# Shaping a minibinder against the XerD recombinase domain

The starting design is an 80-residue minibinder that lays two helices against its target, the Tyr recombinase domain of the tyrosine recombinase XerD from Rickettsia bellii.

Starting design: ENLDEPIDFEPEAGGSSLSQFVASIMNAIYNTKKETAKELQAELDAADAGESDLSEEEKAAKRAMLEGAKEIVRYMQENR

Target: KLPEILSIDDIKSLLEYCSQDISPEGARLNAMIHLLYASGLRVSELVSLKLSDILSNKVSREVKKIFSVLGKGNKERIIVINEPAINSLVKYLVVRDNFVNKTKPKNLIYLFPSSAAAGYMTRQNFAILLKSAALYAGLNPEHISPHVLRHSFASHLLEGGADLRVIQELLGHADISTTQIYTHLQTNHLKKALL

Modelled complex:
């Protein structure tokens, strides 16, 4: 019952495929996948992000490298994103207005607005789009989910030298057992790489 | 722990983009937690001096947050 984890090469394949679709829908999905993988956000946090969470201010409207999210129990944690995620968001923001419903202006506050009742893209719809992108990228969609991307983020940070305690801060401390599993798996992976 | 101690977490030699990203994460967390601890300490000091009206429940919550922030700062100083 170990969690599914994508290799770094699998993530590269997925992101390469997603970058090829320059339509507004393609730019949106590309930004969502980049942001999810780079951040450790829960899928519920990703879909409900507001523009004010990620843009520096009303005047410059630059994408922040570091921002805060409110998680379970109104506990804040910081999110740090990489340059590919920033670039994907900049491209998406050029076409974001395609998803704004002018008859429901309250959805204007969301980074990923939609006609859904909540005003933003649903977790279910994002999961469907992700599985479809994975299929066309040559991956097995049965092994791909927002949850798997989040776990892959944690594993890849460990591989890159991140300390377990730092990863716990990024994930929000909610799943110590998952973090312990990642530490065990990563230790074995590092031993194989060194031999 | 010393809340004024600067640390610059650097990528591994020959650093990959992943290694660079990990370093930026460690720097962001360290600096954010230092500032959080300083702010919480100042708030608690003001409350203890009678300069604010925090309830005892609010003070206890802020004290717990302060100790958590200090713990991560101390850990990162000791394990850099």
């Amino acid at each position: 019952k170990l969690p599914e984890i994508l290799s770094i090469d699998d993530i590269k394949s997925l992101l390469e495929y997603c970058s090829q679709d320059i339509s507004p829908e393609g730019a949106r999905l590309n930004a969502m996948i980049h942001l999810l993988y780079a951040s450790g956000l829960r899928v519920s946090e990703l879909v409900s992000l507001k523009l004010s969470d990620i843009l520096s201010n009303k005047v410059s409207r630059e994408v922040k490298k570091i921002f805060s999210v409110l998680g379970k129990g109104n506990k804040e944690r910081i999110i740090v994103i990489n340059e590919p995620a920033i670039n994907s968001l900049v491209k998406y923001l050029v076409v974001r207005d395609n998803f704004v419903n002018k008859t429901k202006p309250k959805n204007l506050i969301y980074l990923f607005p939609s006609s859904a009742a909540a005003g933003y893209m649903t977790r279910q719809n994002f999961a469907i789009l992700l599985k479809s992108a994975a299929l066309y990228a040559g991956l097995n969609p049965e092994h791909i989910s927002p949850h798997v991307l989040r776990h892959s983020f944690a594993s890849h940070l460990l591989e890159g030298g991140a300390d377990l305690r730092v990863i716990q801060e990024l994930l929000g401390h909610a799943d110590i057992s998952t973090t312990q599993i990642y530490t065990h798996l990563q230790t074995n992976h590092l031993k194989k790489a060194l031999l | 722990e010393n809340l004024d101690e600067p640390i610059d977490f650097e990528p591994e030699a020959g650093g990959s983009s992943l290694s660079q990203f990990v370093a930026s994460i460690m720097n962001a967390i360290y600096n954010t937690k230092k500032e959080t601890a300083k702010e919480l300490q100042a708030e608690l000091d003001a409350a203890d001096a009678g300069e604010s009206d925090l309830s005892e429940e609010e003070k206890a919550a802020k004290r717990a947050m302060l100790e958590g922030a200090k713990e991560i700062v101390r850990y990162m100083q000791e394990n850099r």

The binder's first helix presents a largely nonpolar stripe of L18, F21, V22, I25, A28, I29 and T32 to the target's helices and strands, and its K33 forms a salt bridge with target E169. From the second helix, I72, Y75 and M76 cover the stretch from target D163 to E169.

Every structure and effect on binding described here is computed, not measured. Each mutant is compared with the parent, the best design up to that point.

## The first helix and its surroundings

What does F21->R do, putting a positive charge in the nonpolar stripe?

Result: Predicted affinity barely moves, and the parent stays. F21 lies against target A38, V80, I81, N82 and L157, whereas arginine meets target F153 and hydrogen-bonds to the backbone of Y37 and A38. These bonds may make up for the lost ring.

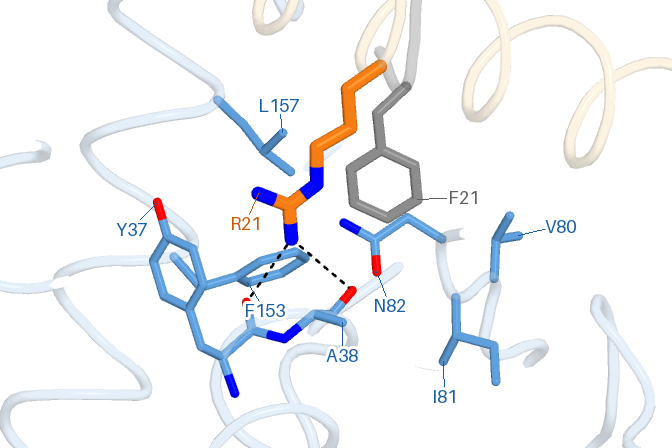
F21->R near target Y37, A38, V80 and F153, with the old side chain gray, the new one orange and target residues blue. The close-ups each come from a single predicted structure, whose polar contacts are dashed; some don't hold up in repeat predictions, and the text doesn't count them.

What happens when F21->W and T32->W in the first helix join I72->M in the second?

Result: Predicted affinity rises sharply, and this mutant becomes the parent. W21 keeps target A38 and L157 while trading V80, I81 and N82 for the aromatic Y37 and F153. W32 reaches target I66 as well as threonine's partner I78, and M72, like isoleucine, rests on target R165 and E169. The large rings plausibly bury more nonpolar surface, but no single mutation can take the credit.

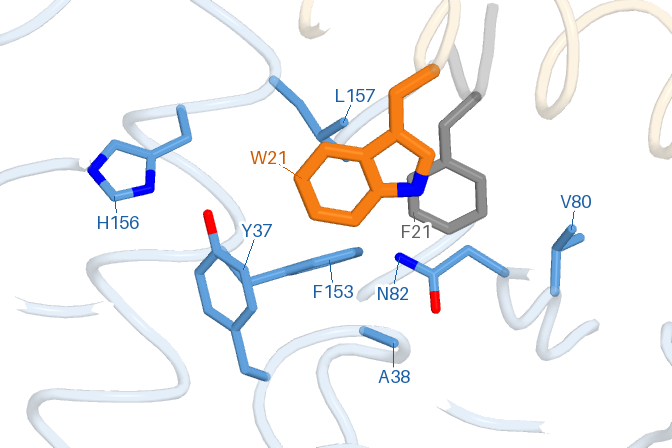
F21->W among target Y37, A38, F153 and L157.

How does the loop mutation P6->E fare alongside E71->R and V73->I in the second helix?

Result: Predicted affinity holds steady, so none is kept. These positions make no lasting contact with the target before or after.

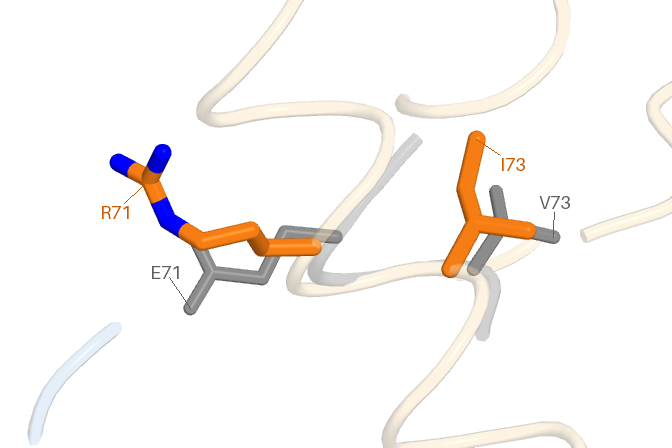
E71->R and V73->I, with no target residue near enough to draw.

What about A28->L, which enlarges a small residue in the stripe?

Result: There is little change in predicted affinity, and alanine stays. Leucine adds target K65 to alanine's partners I66 and V80. Meanwhile binder S24 loses its hydrogen bond to target K65 and binder I25 leaves target V80, perhaps cancelling any gain.

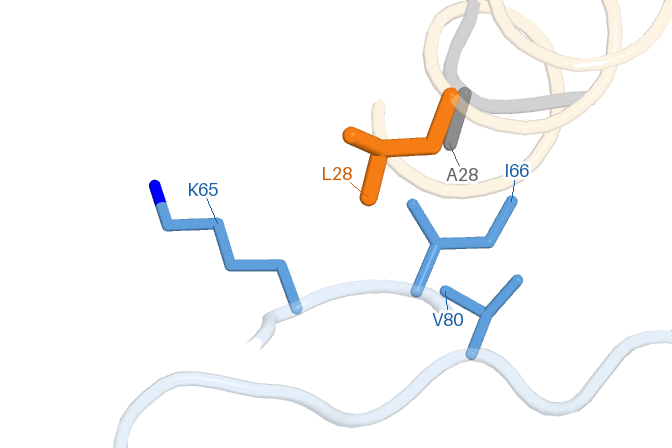
A28->L beside target K65, I66 and V80.

## Along the target helix bearing R165 and E169

What follows from Y75->D, an acid in place of a ring on the second helix?

Result: Predicted affinity falls, so tyrosine remains. Y75 hydrogen-bonds to target D163 and lies against both D163 and R165. Aspartate offers only a salt bridge to target R165, which apparently cannot replace that fit, and the acidic D163 may repel it.

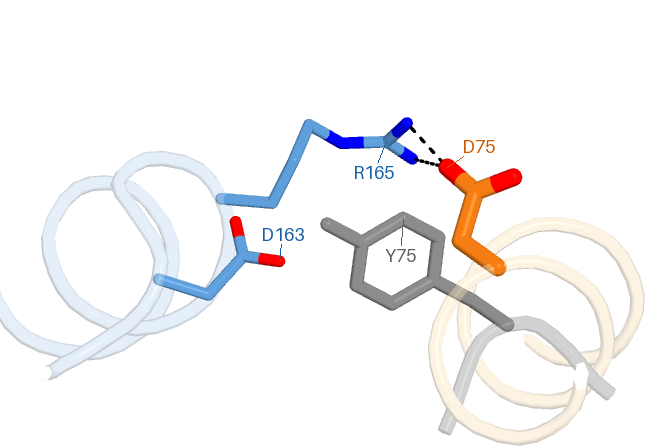
Y75->D with target D163 and R165.

How does the first helix respond to the more polar I29->H?

Result: The mutant is about level in predicted affinity and is set aside. Isoleucine touches target I78 and L170, while histidine shifts to target V166 and E169, hydrogen-bonding to the latter. One set of contacts seems to substitute for the other.

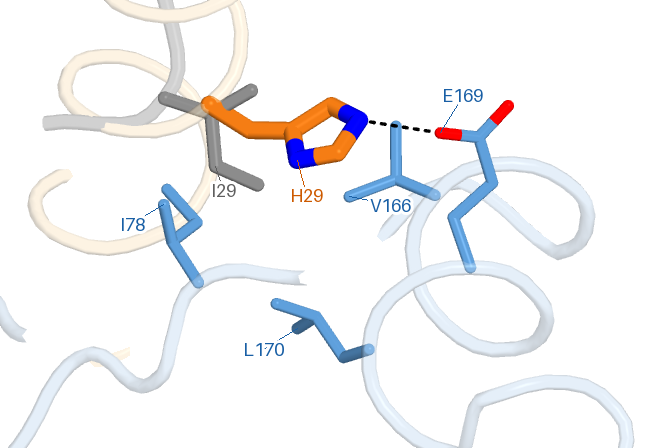
I29->H among target I78, V166, E169 and L170.

What if V22->F, I25->Y and W32->I redistribute bulk along the first helix?

Result: Predicted affinity is much the same, and the parent stands. F22 gives up target G160 but gains V166 and I167. Y25 trades target L157 for V166 and hydrogen-bonds to the backbone of L170, while I32 keeps target I78 and loses I66. Gains and losses may be masking one another.

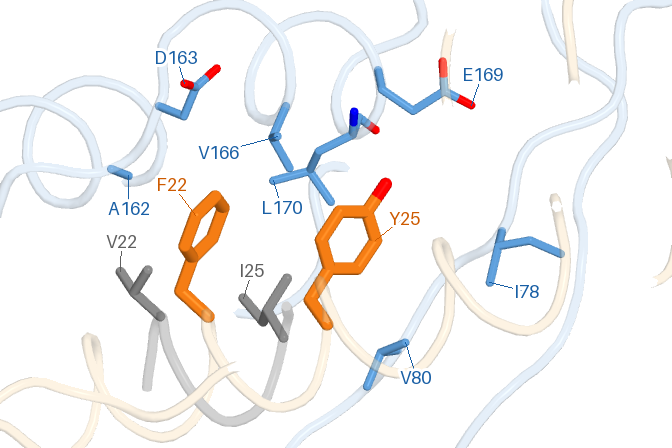
V22->F and I25->Y near target V80, A162, V166 and L170.

## The edges of the interface

What does M65->R do, adding a positive charge to the second helix?

Result: Predicted affinity rises slightly, and the mutation is carried forward. Methionine has no stable partner, whereas arginine forms a salt bridge with E76 on a target strand. Competition from water may keep the benefit small.

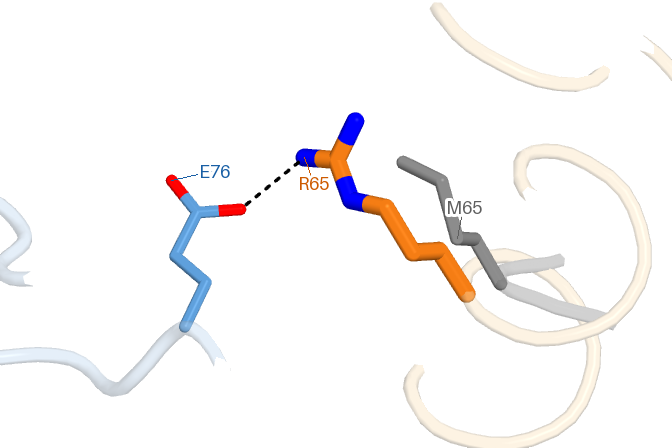
M65->R and target E76.

How does W32->H fare, with a smaller, more polar ring at one end of the stripe?

Result: Predicted affinity falls, and tryptophan is retained. W32 spans target I66, F67 and I78, while histidine reaches only I78. A polar ring probably suits this hydrophobic patch poorly.

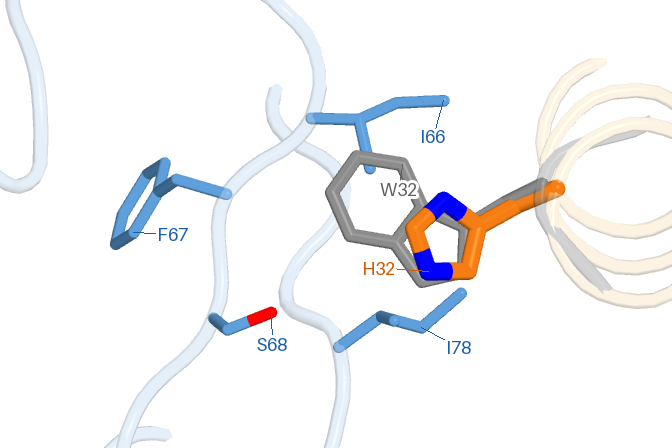
W32->H over target I66, F67 and I78.

What comes of M26->K, another swap of methionine for a positive charge, here in the first helix?

Result: Predicted affinity rises, making this the new parent. Methionine has no persistent target contact, and lysine only grazes target V166. The contacts do not explain the gain.

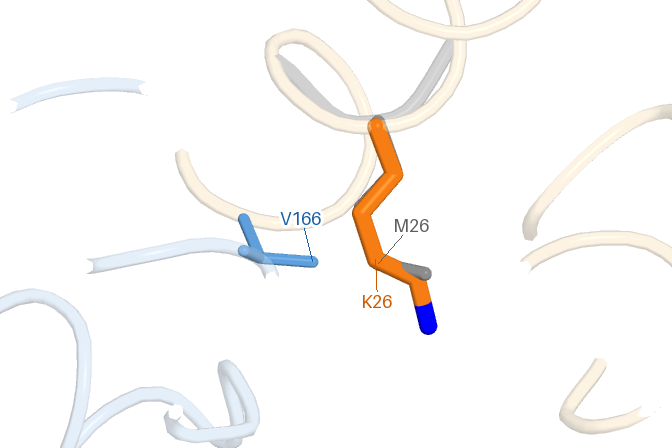
M26->K near target V166.

What about L18->D, an acid at the start of the stripe?

Result: A fall in predicted affinity leaves leucine in place. L18 nestles against target I8, H156 and E159, whereas aspartate merely brushes I8, H156 and G160. Lost packing is a likely cause, possibly compounded by repulsion from target E159.

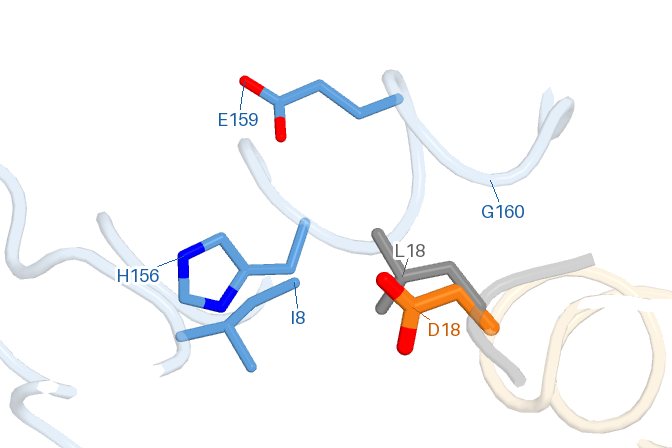
L18->D among target I8, H156, E159 and G160.

What does W32->F do, with a ring that is smaller but nonpolar?

Result: Predicted affinity is essentially unchanged, and W32 stays. Phenylalanine keeps only target I78, and binder R65 loses its salt bridge. Histidine keeps that same lone partner yet fares worse, suggesting that hydrophobic character matters more here than reach.

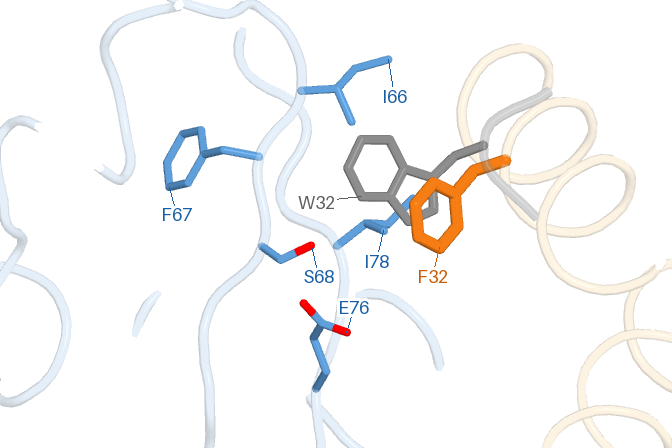
W32->F near target I66, F67, E76 and I78.

## The nonpolar core and its flanks

What happens with V22->F on its own?

Result: Predicted affinity falls steeply, so valine is kept. V22 fits against target L157, G160 and A162, where a helix turns into a loop. Phenylalanine exchanges target G160 for G161 and V166, while binder L18 loses target I8 and E159 and binder W21 loses target Y37. The ring may push the binder's helix out of position. However, the earlier triple mutant shows those same losses without a penalty, so the cost seems to depend on the surrounding residues.

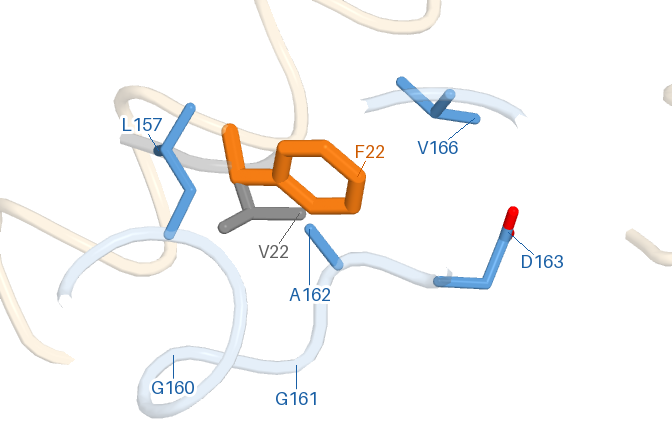
V22->F against target L157, G160, G161, A162 and V166.

How do W21->Y and I29->W in the first helix combine with Y75->D in the second?

Result: Predicted affinity falls far below that of the parent, which stays. In the parent, W21 sits by target Y37 and F153, I29 by target I78, E169 and L170, and Y75 by target D163 and R165. The mutant cannot be placed reliably on the target, leaving no new contacts to interpret. Y75->D is unfavorable alone, but the share of the other mutations is unknown.

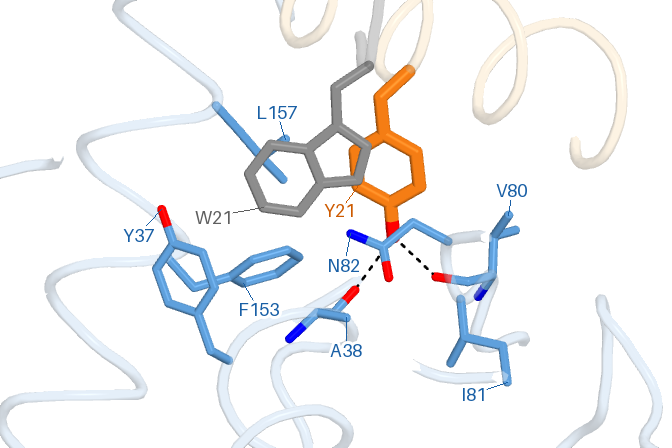
W21->Y with target Y37, A38, F153 and L157.

What if A28->E brings an acid into the stripe?

Result: Predicted affinity stays about where it is, and the mutation is dropped. Glutamate keeps target V80 and swaps I66 for K65, without forming a salt bridge. As with leucine, the position appears tolerant.

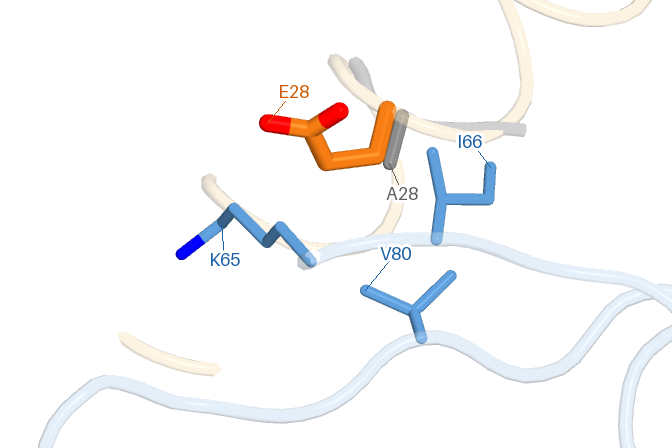
A28->E beside target K65, I66 and V80.

What is the effect of W32->M in the first helix with R65->N and M72->Q in the second?

Result: There is a large fall in predicted affinity, and the parent is retained. M32 holds target I78 but loses I66 and F67, N65 lacks the salt bridge to target E76, and Q72 keeps target E169 but loses R165 and V166. Thinner contact along both helices probably adds up, though the contributions cannot be separated.

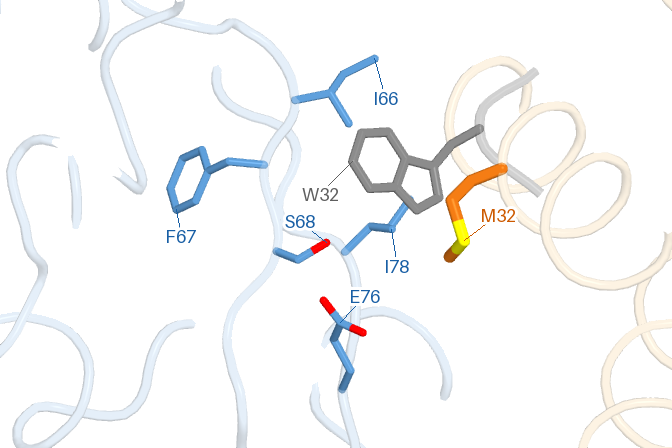
W32->M near target I66, F67, E76 and I78.

## The whole interface

The best design of the series carries F21->W, M26->K, T32->W, M65->R and I72->M. Its predicted affinity is far above that of the starting design, and its interface is modelled with confidence.

Final design: ENLDEPIDFEPEAGGSSLSQWVASIKNAIYNWKKETAKELQAELDAADAGESDLSEEEKAAKRARLEGAKEMVRYMQENR

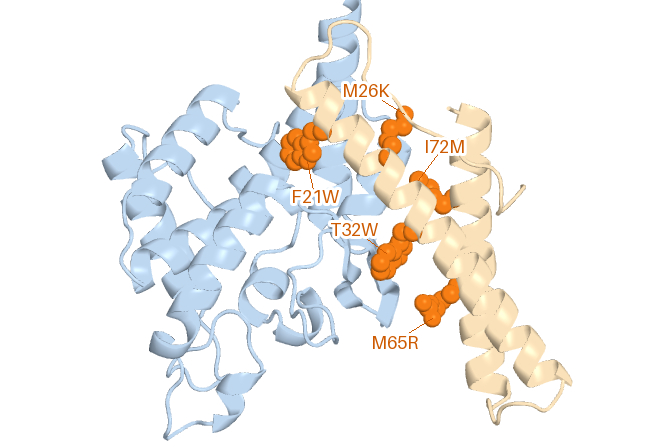
The final complex, with the target pale blue, the binder pale orange and side chains that differ from the start as orange spheres.

The predictions favor a binder whose first helix carries a hydrophobic stripe: leucine at 18, a large residue such as tryptophan at 21 facing target Y37 and F153, compact valine at 22, and a hydrophobic ring at 32 over target I78. Binder I25 and I29 complete the stripe, although 29 accepts histidine and the neighboring 28 accepts leucine or glutamate.

Around this core, they favor lysine at binder position 26, tyrosine at 75 against target D163 and R165, and, more modestly, arginine at 65 opposite target E76. Methionine at 72 fits along the target helix, though it is never tested alone. They disfavor aspartate at binder positions 18 and 75, histidine at 32, phenylalanine at 22 as a lone mutation, and giving up the contacts of 32, 65 and 72 together.